Engineer: The target is a thioredoxin-dependent peroxiredoxin from Thermodesulfobacteriota.

Target sequence: MSDPYIPVEGDLAPAFSLPASDGRLLGPKDFTGKWLVVYFYPKDSTSGCTTEAVEFSALVPEFEKLGASVVGVSRDSLGSHAKFIAKQQLTIPLLSDVGKLAIESYGAWREKTLYGKVSLGVVRSTFLIGPDGRVARAWPKVAKAAGHAQEVLEALRELRENTKEA

Starting minibinder: GESREEVYERLIKKAIKGMYEEDMGITEKEAKRVAEVLRKFAKENEDEKDDEKLHMRMIDVFFKRFQ

Folding the sequences together gives this model.
């Protein structure tokens, strides 16, 4: 099985328009001129996915100060997202990608191994998309959910500092 | 030594720990359901005395029923 293409820095962010938990249809084009964090995660209400979503939600005010929005993407239904958001009091939109359109175009549908046995699944990953709609930083596999949201925030600070207008 | 029931529980715990560690997308409720299914599987296959082989068969059951 060949590995999927995973967008890299400089690439135009693959387009998508997905139903969001807040009632919108959202994709990268809705954030032109702003920074956007798109993170892919395996499944609502699991331990790692909860840690990741809660940590991103806690940092939303810091992302907003830097002109950035955060969205999470999984294959779960909007109903699942609604329950997850309510239980954890999440403050980020969660997008429902049942058909794997964004998941596949961002290369997040890959082989996962458990005790030497292989299946396909969503690999935890994150893409920071700049105001020009291009990938500014990619995390093609996030090994540990804890601390990741802070890592993305710090990367955004670095990128803004390097492009800061005087 | 361990009783057979203790071996089954150790192998089930190992399987579920791996599912969390490899981010296989199971909730706490689903983990309880997986444990029930694997426990039934172990009891239906008591003639399997190779613990490593039984564990790997438990992983196959997980993939077939929950993935």
């Amino acid at each position: 099985m060949s590995d999927p293409y995973i967008p890299v820095e400089g690439d135009l962010a693959p387009a998508f328009s997905l139903p969001a938990s807040d009632g919108r249809l959202l994709g990268p084009k809705d954030f032109t001129g702003k920074w956007l964090v798109v993170y892919f995660y395996p499944k609502d209400s699991t331990s790692g996915c909860t840690t990741e979503a809660v940590e991103f939600s806690a940092l939303v005010p810091e992302f907003e100060k830097l002109g950035a929005s955060v969205v999470g993407v999984s294959r779960d239904s909007l109903g699942s997202h609604a329950k997850f958001i309510a239980k954890q009091q999440l403050t980020i939109p969660l997008l429902s990608d049942v058909g794997k359109l964004a998941i596949e175009s961002y290369g997040a549908w890959r082989e996962k191994t458990l005790y030497g046995k292989v299946s396909l699944g969503v690999v935890r990953s994150t893409f920071l998309i700049g105001p020009d709609g291009r990938v500014a930083r990619a995390w093609p596999k996030v090994a540990k959910a804890a601390g990741h949201a802070q890592e993305v925030l710090e990367a955004l600070r670095e990128l803004r500092e390097n492009t800061k207008e005087a | 030594g361990e009783s057979r029931e203790e071996v089954y529980e150790r192998l089930i715990k190992k399987a579920i720990k791996g599912m969390y560690e490899e981010d296989m997308g199971i909730t706490e409720k689903e983990a309880k359901r997986v444990a029930e299914v694997l426990r039934k599987f172990a009891k239906e296959n008591e003639d399997e005395k190779d613990d490593e082989k039984l564990h790997m068969r438990m992983i196959d059951v997980f993939f077939k029923r929950f993935q």

Analyst: Every structure and binding outcome here is a prediction from modelled complexes, not a measurement.

Engineer: Does Gly18Glu in the binder weaken the interaction?

Analyst: Yes, the predicted interaction weakens greatly. Gly18, in the first helix, grazes the target's Leu114 and Tyr115, and with glutamate there the binder has no reliable placement. The spot probably leaves little room for a side chain.

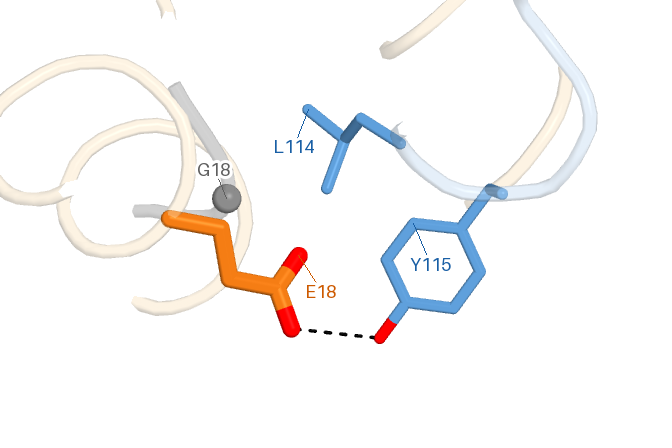
Gly18Glu beside Leu114 and Tyr115, with the old residue in gray, the new one in orange and target residues in blue. Dashes in these pictures mark polar contacts in a single prediction; the discussion ignores those that don't recur across predictions.

Engineer: Say what Glu22Ile/Met24Trp/Asp60Trp does to the interaction.

Analyst: It loosens the modelled interaction drastically. The binder's Glu22 and Met24 rest against target Leu114, while its Asp60 forms a salt bridge with target Lys117. The variant finds no dependable fit. Lost charge pairing or added bulk could be responsible, but the changes can't be separated.

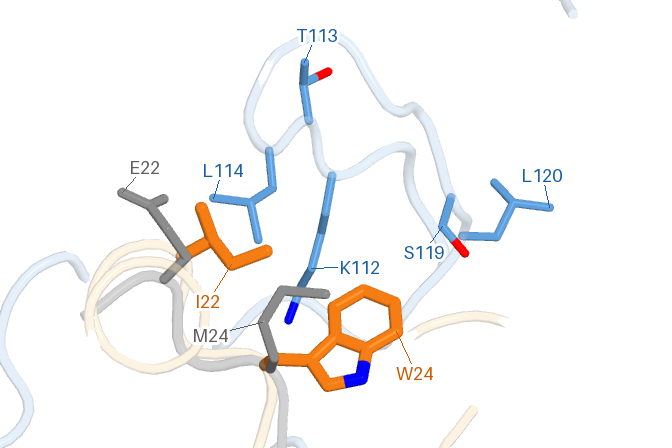
Glu22Ile and Met24Trp with target Lys112, Thr113, Leu114, Ser119 and Leu120.

Engineer: Is it true that Gln67Glu would leave binding unaffected?

Analyst: No, predicted binding drops steeply, and the binder's position becomes uncertain. Gln67, its last residue, only brushes target Ser119. The change adds a negative charge and removes a hydrogen-bond donor, but so faint a contact doesn't explain so large a loss.

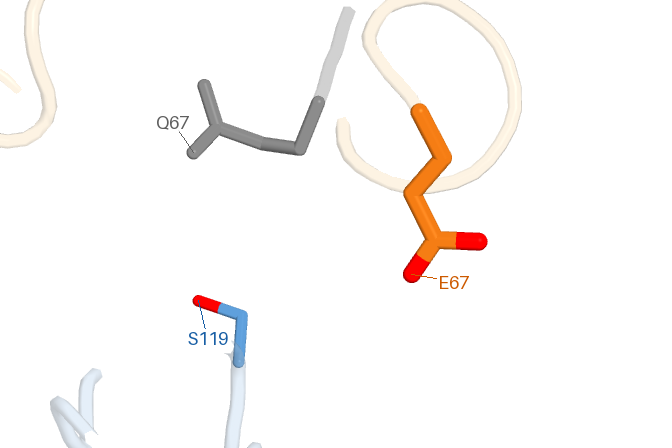
Gln67Glu near target Ser119.

Engineer: Should Met19Phe/Asp23Asn/Ile26Thr bind worse than the running best?

Analyst: Yes, it should bind far worse, with no credible complex. The binder's Met19 and Ile26 merely skim target Leu114 and Thr46, respectively. Its loop residue Asp23 does more, touching target Pro42, making a backbone hydrogen bond with Lys112 and pairing with Arg124. Neutral asparagine can't keep that salt bridge, a plausible but unisolated cause.

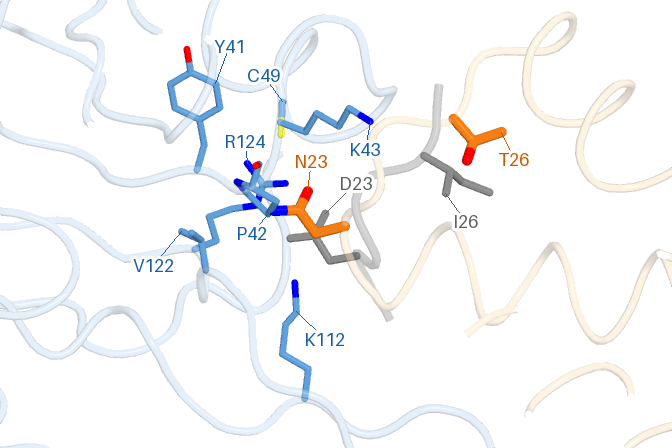
Asp23Asn and Ile26Thr laid onto the earlier pose, near target residues including Pro42, Lys112 and Arg124.

Engineer: Predict the outcome of His55Trp on complex formation.

Analyst: Complex formation is predicted to be strongly disfavoured. His55, in the binder's third helix, lies against target Tyr115. With tryptophan no trustworthy arrangement emerges, perhaps because the double ring is too large for that space.

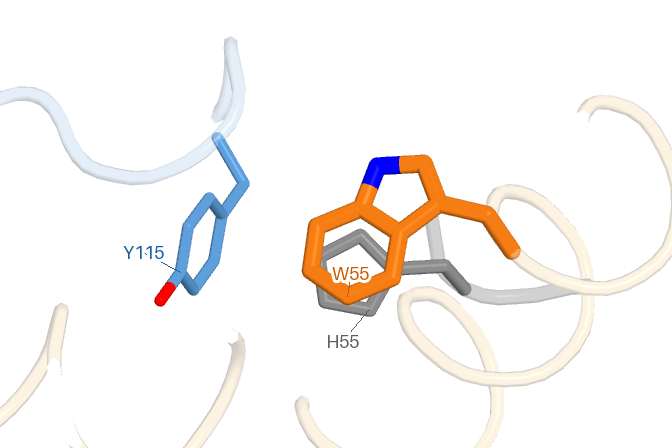
His55Trp next to target Tyr115.

Engineer: Does Lys14Trp/Gly25Arg/Phe63Ala weaken the interaction?

Analyst: Yes, the modelled interaction is weaker. Alanine gives up Phe63's contacts with target Leu114, Lys117, Val118 and Ser119. Trp14 only grazes target Tyr115, where Lys14 had both packing and a backbone hydrogen bond. The binder shifts: Arg25 makes a backbone hydrogen bond with target Lys117, and Ala15 and Met19 settle against target Tyr115. Meanwhile its Asp23 loses target Lys112 and Arg124, and its Glu30 loses a salt bridge to target Lys43. The new contacts apparently don't compensate.

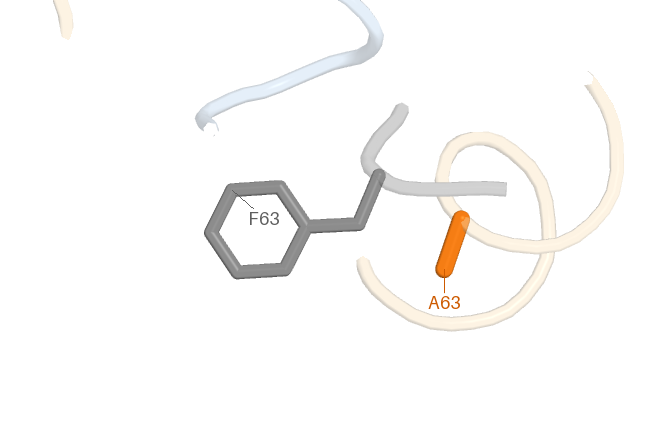
Phe63Ala with the old binder laid onto the new pose, and no target residue near enough to draw.

Engineer: Say what Gly18Tyr/Thr27Asp/Phe63Trp does to the interaction.

Analyst: It loosens the predicted interaction severely, leaving no settled binding mode. Binder position 18 again gains a side chain, Thr27 becomes charged where it touches target Ser45, and position 63 grows beside the target's strand residues 117 to 119. Crowding is plausible, though no single change can be blamed.

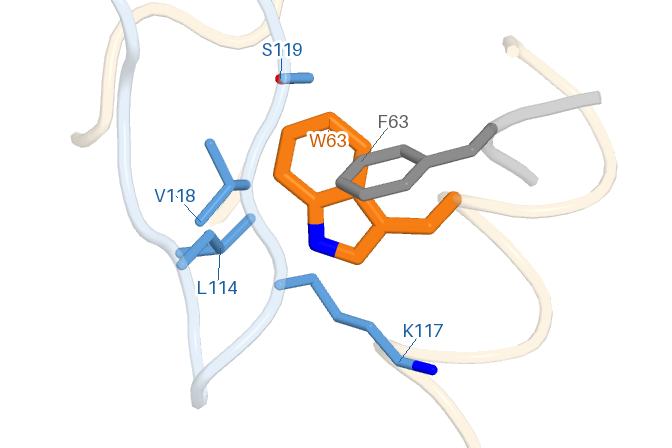
Phe63Trp with target Leu114, Lys117, Val118 and Ser119.

Engineer: Is it true that Phe63Ile would leave binding unaffected?

Analyst: No, binding is predicted to rise, and this replaces the starting design as the running best. Isoleucine keeps contact with target Lys117 and Ser119 while letting go of Leu114 and Val118. The shorter reach doesn't itself explain the gain, but a compact hydrophobic side chain may sit more comfortably against that strand.

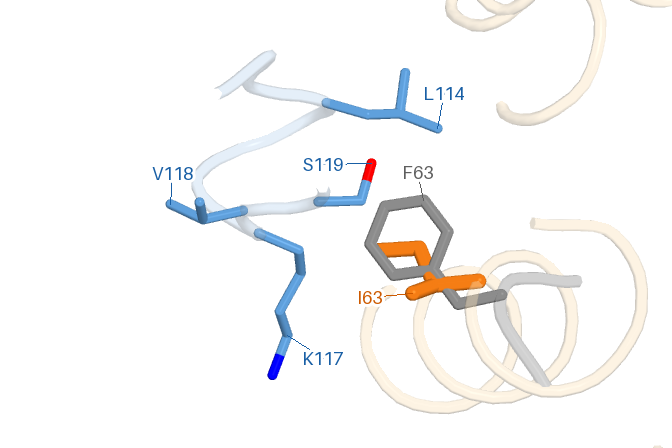
Phe63Ile with target Leu114, Lys117, Val118 and Ser119.

Engineer: Should Lys14Tyr bind worse than the running best?

Analyst: Yes, it is expected to bind worse. Tyr14, in the binder's first helix, retains the backbone hydrogen bond to target Tyr115 but loses the packing. Lysine's flexible hydrocarbon stem probably lies along that residue more easily than a rigid ring can.

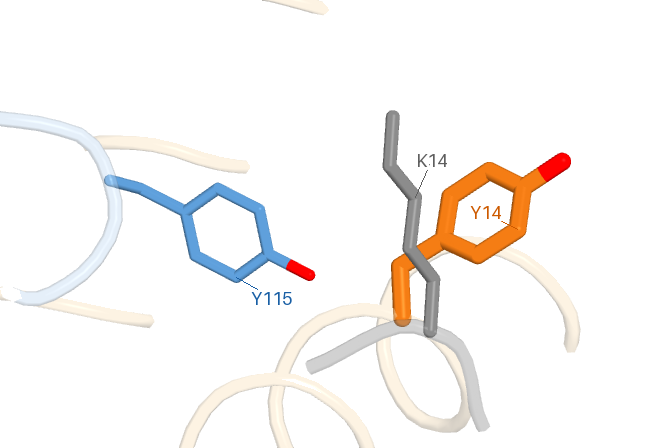
Lys14Tyr beside target Tyr115.

Engineer: Predict the outcome of Lys14Gln/Asp23Asn/Ile26Phe on complex formation.

Analyst: Complex formation is predicted to be heavily disfavoured, with no reliable docking. The binder shortens its side chain at target Tyr115, again loses the charge facing target Arg124, and adds a ring near target Thr46. Any of these could contribute.

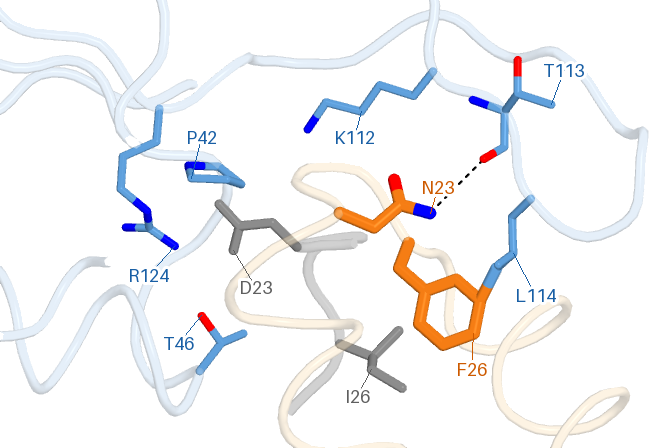
Asp23Asn and Ile26Phe near target residues including Pro42, Thr46, Lys112 and Arg124.

Engineer: Does His55Phe weaken the interaction?

Analyst: No, the modelled interaction tightens, and His55Phe joins Phe63Ile in the running best. Phenylalanine meets target Tyr115 just as histidine does. A less polar single ring probably suits that aromatic neighbour better, without tryptophan's bulk.

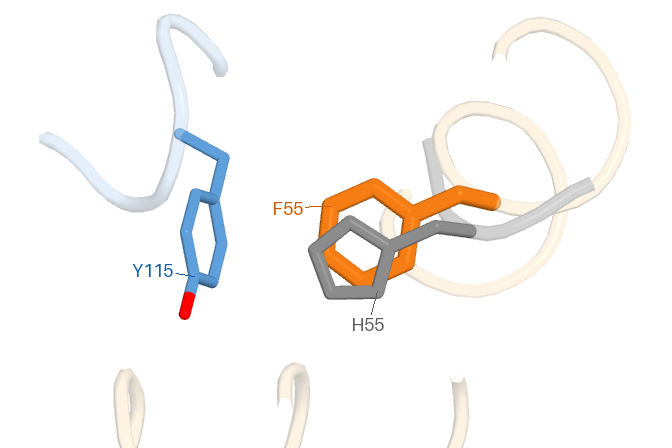
His55Phe next to target Tyr115.

Engineer: Say what Glu30Arg does to the interaction.

Analyst: It loosens the predicted interaction. Glu30, in the binder's second helix, forms a salt bridge with target Lys43. Arginine still touches that lysine but brings positive charges together. Binder Gly18, Met19 and Thr27 gain contacts with target Tyr115, Leu114 and Thr46, respectively, yet the switch from attraction to repulsion seems to outweigh them.

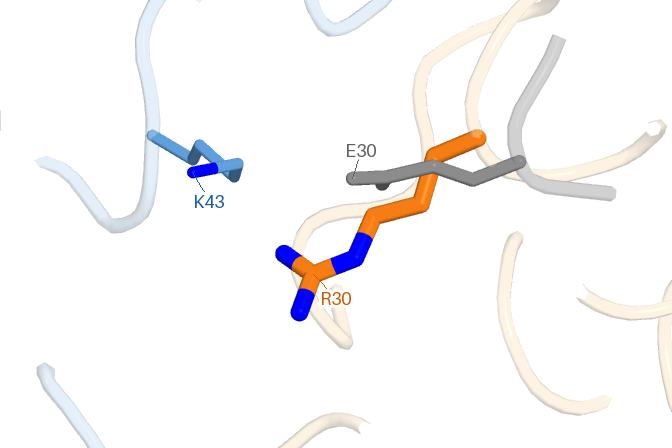
Glu30Arg beside target Lys43.

Engineer: Is it true that Glu22Arg/Met24Phe/Phe62Leu would leave binding unaffected?

Analyst: No, computed binding drops. The original residues all touch target Leu114. Arg22 now also reaches target Tyr115, Phe24 extends to target Lys112, Thr113 and Ser119, and the binder's Met19 closes on Leu114. Leu62, however, hardly reaches it. Losing the ring at 62 may matter, as may extra positive charge near a lysine-bearing stretch. Broader contact alone isn't enough.

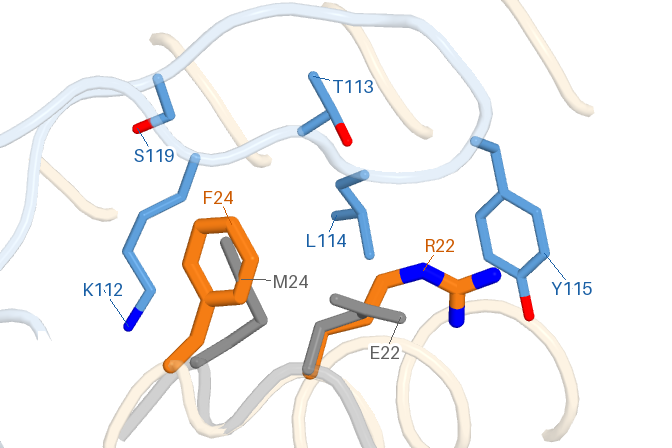
Met24Phe and Glu22Arg with target Lys112, Thr113, Leu114, Tyr115 and Ser119.

Engineer: Should Asp23Gly/Met56Ile/Ile63Trp bind worse than the running best?

Analyst: Yes, it should bind much worse, and its placement is unresolved. Glycine removes the acid that pairs with target Arg124. Branched isoleucine replaces the flexible Met56 lying against target Tyr115 and Lys117, and tryptophan adds bulk beside that same lysine. Their individual effects are unknown.

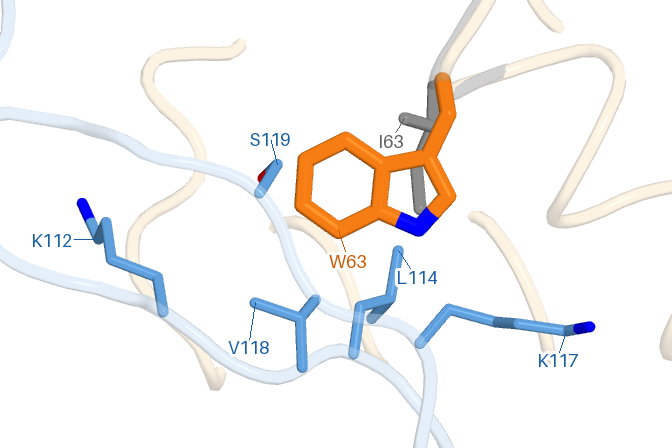
Ile63Trp laid onto the earlier pose, with target Lys112, Leu114, Lys117, Val118 and Ser119.

Engineer: Predict the outcome of Met56Asp on complex formation.

Analyst: It is predicted to leave complex formation essentially unaffected. This third-helix position trades packing against target Tyr115 and Lys117 for a salt bridge with Lys117. The exchange appears roughly even, and the running best keeps methionine.

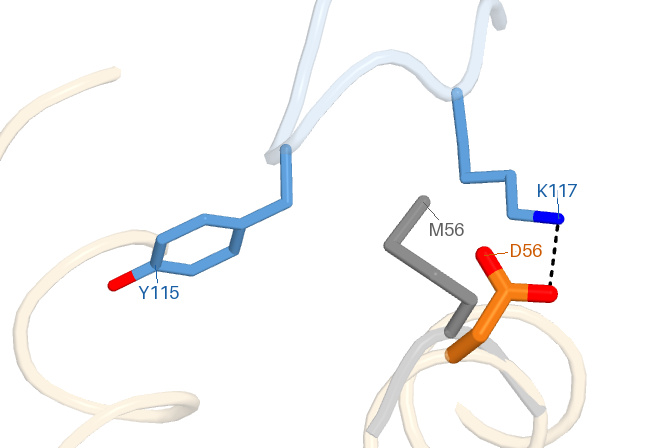
Met56Asp with target Tyr115 and Lys117.

Engineer: Does Ile26Tyr weaken the interaction?

Analyst: Yes, it weakens the predicted interaction. Like isoleucine, tyrosine at this loop position only skims target Thr46. Elsewhere, binder Gln67 gains a hydrogen bond to target Ser119, but Met24 loses its packing with target Leu114, and Asp60 its packing with target Lys117. The larger ring may disturb how the binder sits.

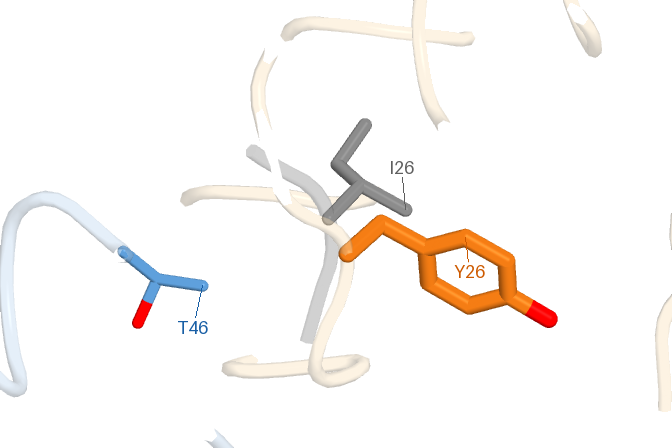
Ile26Tyr near target Thr46.

Engineer: Say what Asp23Lys/Phe55Leu/Ile59Arg does to the interaction.

Analyst: It loosens the predicted interaction sharply, and no convincing complex forms. Lys23 puts positive charge where the binder faced target Arg124, and Leu55 removes the ring at target Tyr115. Arginine replaces Ile59, which nestles among target Leu114, Tyr115 and Lys117. Repulsion and lost hydrophobic packing are both plausible causes.

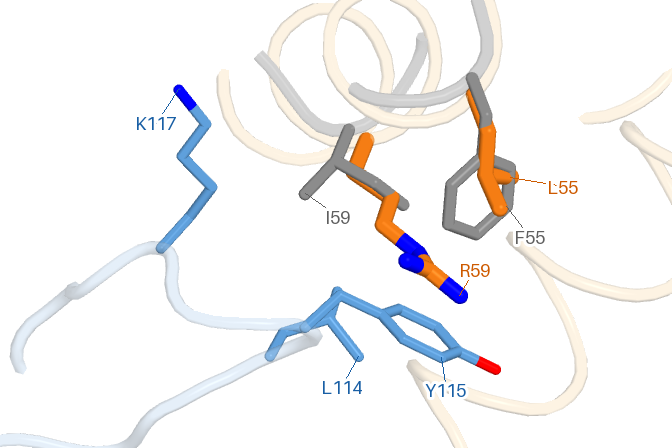
Ile59Arg and Phe55Leu laid onto the earlier pose, with target Leu114, Tyr115 and Lys117.

Engineer: Is it true that Glu22Asn/Leu38Phe/Ile63Phe would leave binding unaffected?

Analyst: No, binding is expected to drop. Asn22 still touches target Leu114, and binder position 38, in the second helix, has no lasting target contact either way. The restored Phe63 reaches target Leu114 and Ser119 as well as Lys117. The loss agrees with the earlier preference for isoleucine there, though the other changes may contribute.

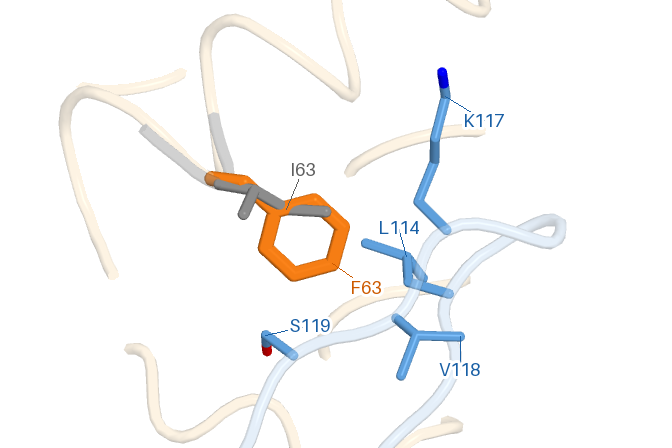
Ile63Phe with target Leu114, Lys117, Val118 and Ser119.

Engineer: Should Asp23Glu/Ile26Val/Val34Ile bind worse than the running best?

Analyst: No, it should bind better, and all three changes are kept. Glu23 preserves the backbone hydrogen bond with target Lys112 and the salt bridge with Arg124, though it no longer leans on Pro42. Val26 still just brushes target Thr46, Ile34 in the second helix has no persistent target contact, and binder Gln67 gains a hydrogen bond to target Ser119. A longer acid or subtly different internal packing might help, but no change can take sole credit.

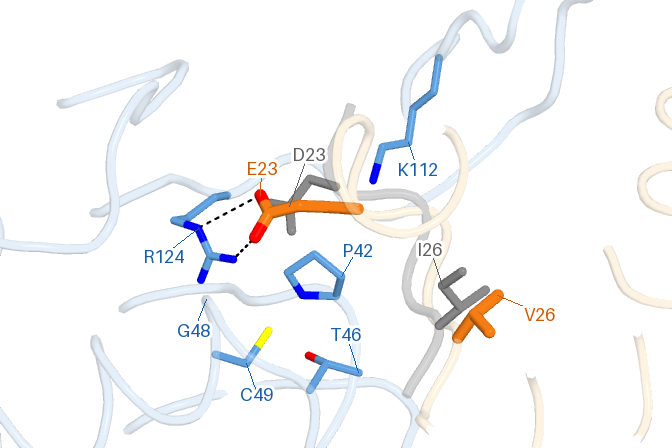
Asp23Glu and Ile26Val near target residues including Pro42, Thr46, Lys112 and Arg124.

Engineer: Which design is best overall?

Analyst: That last one, carrying Asp23Glu/Ile26Val/Val34Ile/His55Phe/Phe63Ile. It is predicted to bind far better than the starting design, with a confidently modelled interface.

Final sequence: GESREEVYERLIKKAIKGMYEEEMGVTEKEAKRIAEVLRKFAKENEDEKDDEKLFMRMIDVFIKRFQ

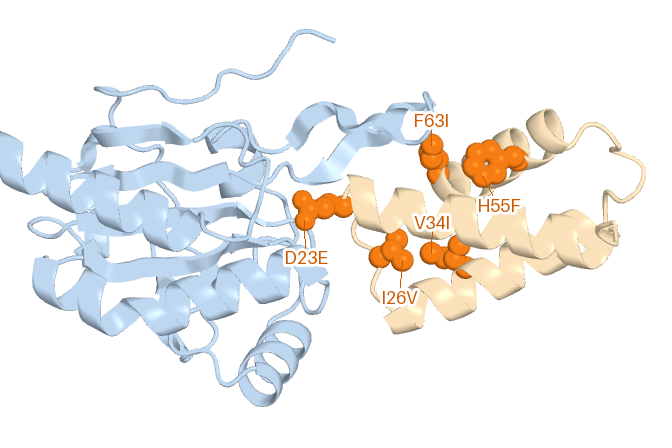
The whole final complex, with the target in pale blue, the binder in pale orange and side chains that differ from the start as orange spheres.

Engineer: What does this target want from a binder?

Analyst: The predictions favour a close, largely hydrophobic fit around the target's Leu114, Tyr115 and Lys117. The binder's Met24, Ile59 and Phe62, along with Glu22, surround Leu114. Against Tyr115, they favour flexible lysine at binder position 14 and phenylalanine at 55. Compact isoleucine does best among the residues tried at 63, beside target Lys117 and Ser119, while 56 accepts either methionine or aspartate.

They also favour acids facing the target's positive charges: binder Glu23 with Arg124, Glu30 with Lys43 and Asp60 with Lys117. Only the Glu30 pairing is tested alone, although every variant lacking an acid at 23 fares far worse. Glycine at 18, a modest side chain at 26 and glutamine at 67 are worth keeping.

The predictions argue against positive charge opposite target Lys43, tryptophan at binder position 55, and tyrosine at 14 or 26. Tryptophan at 63 also looks risky, though it appears only alongside other changes. Throughout, matching size and charge seems to count for more than touching more of the target.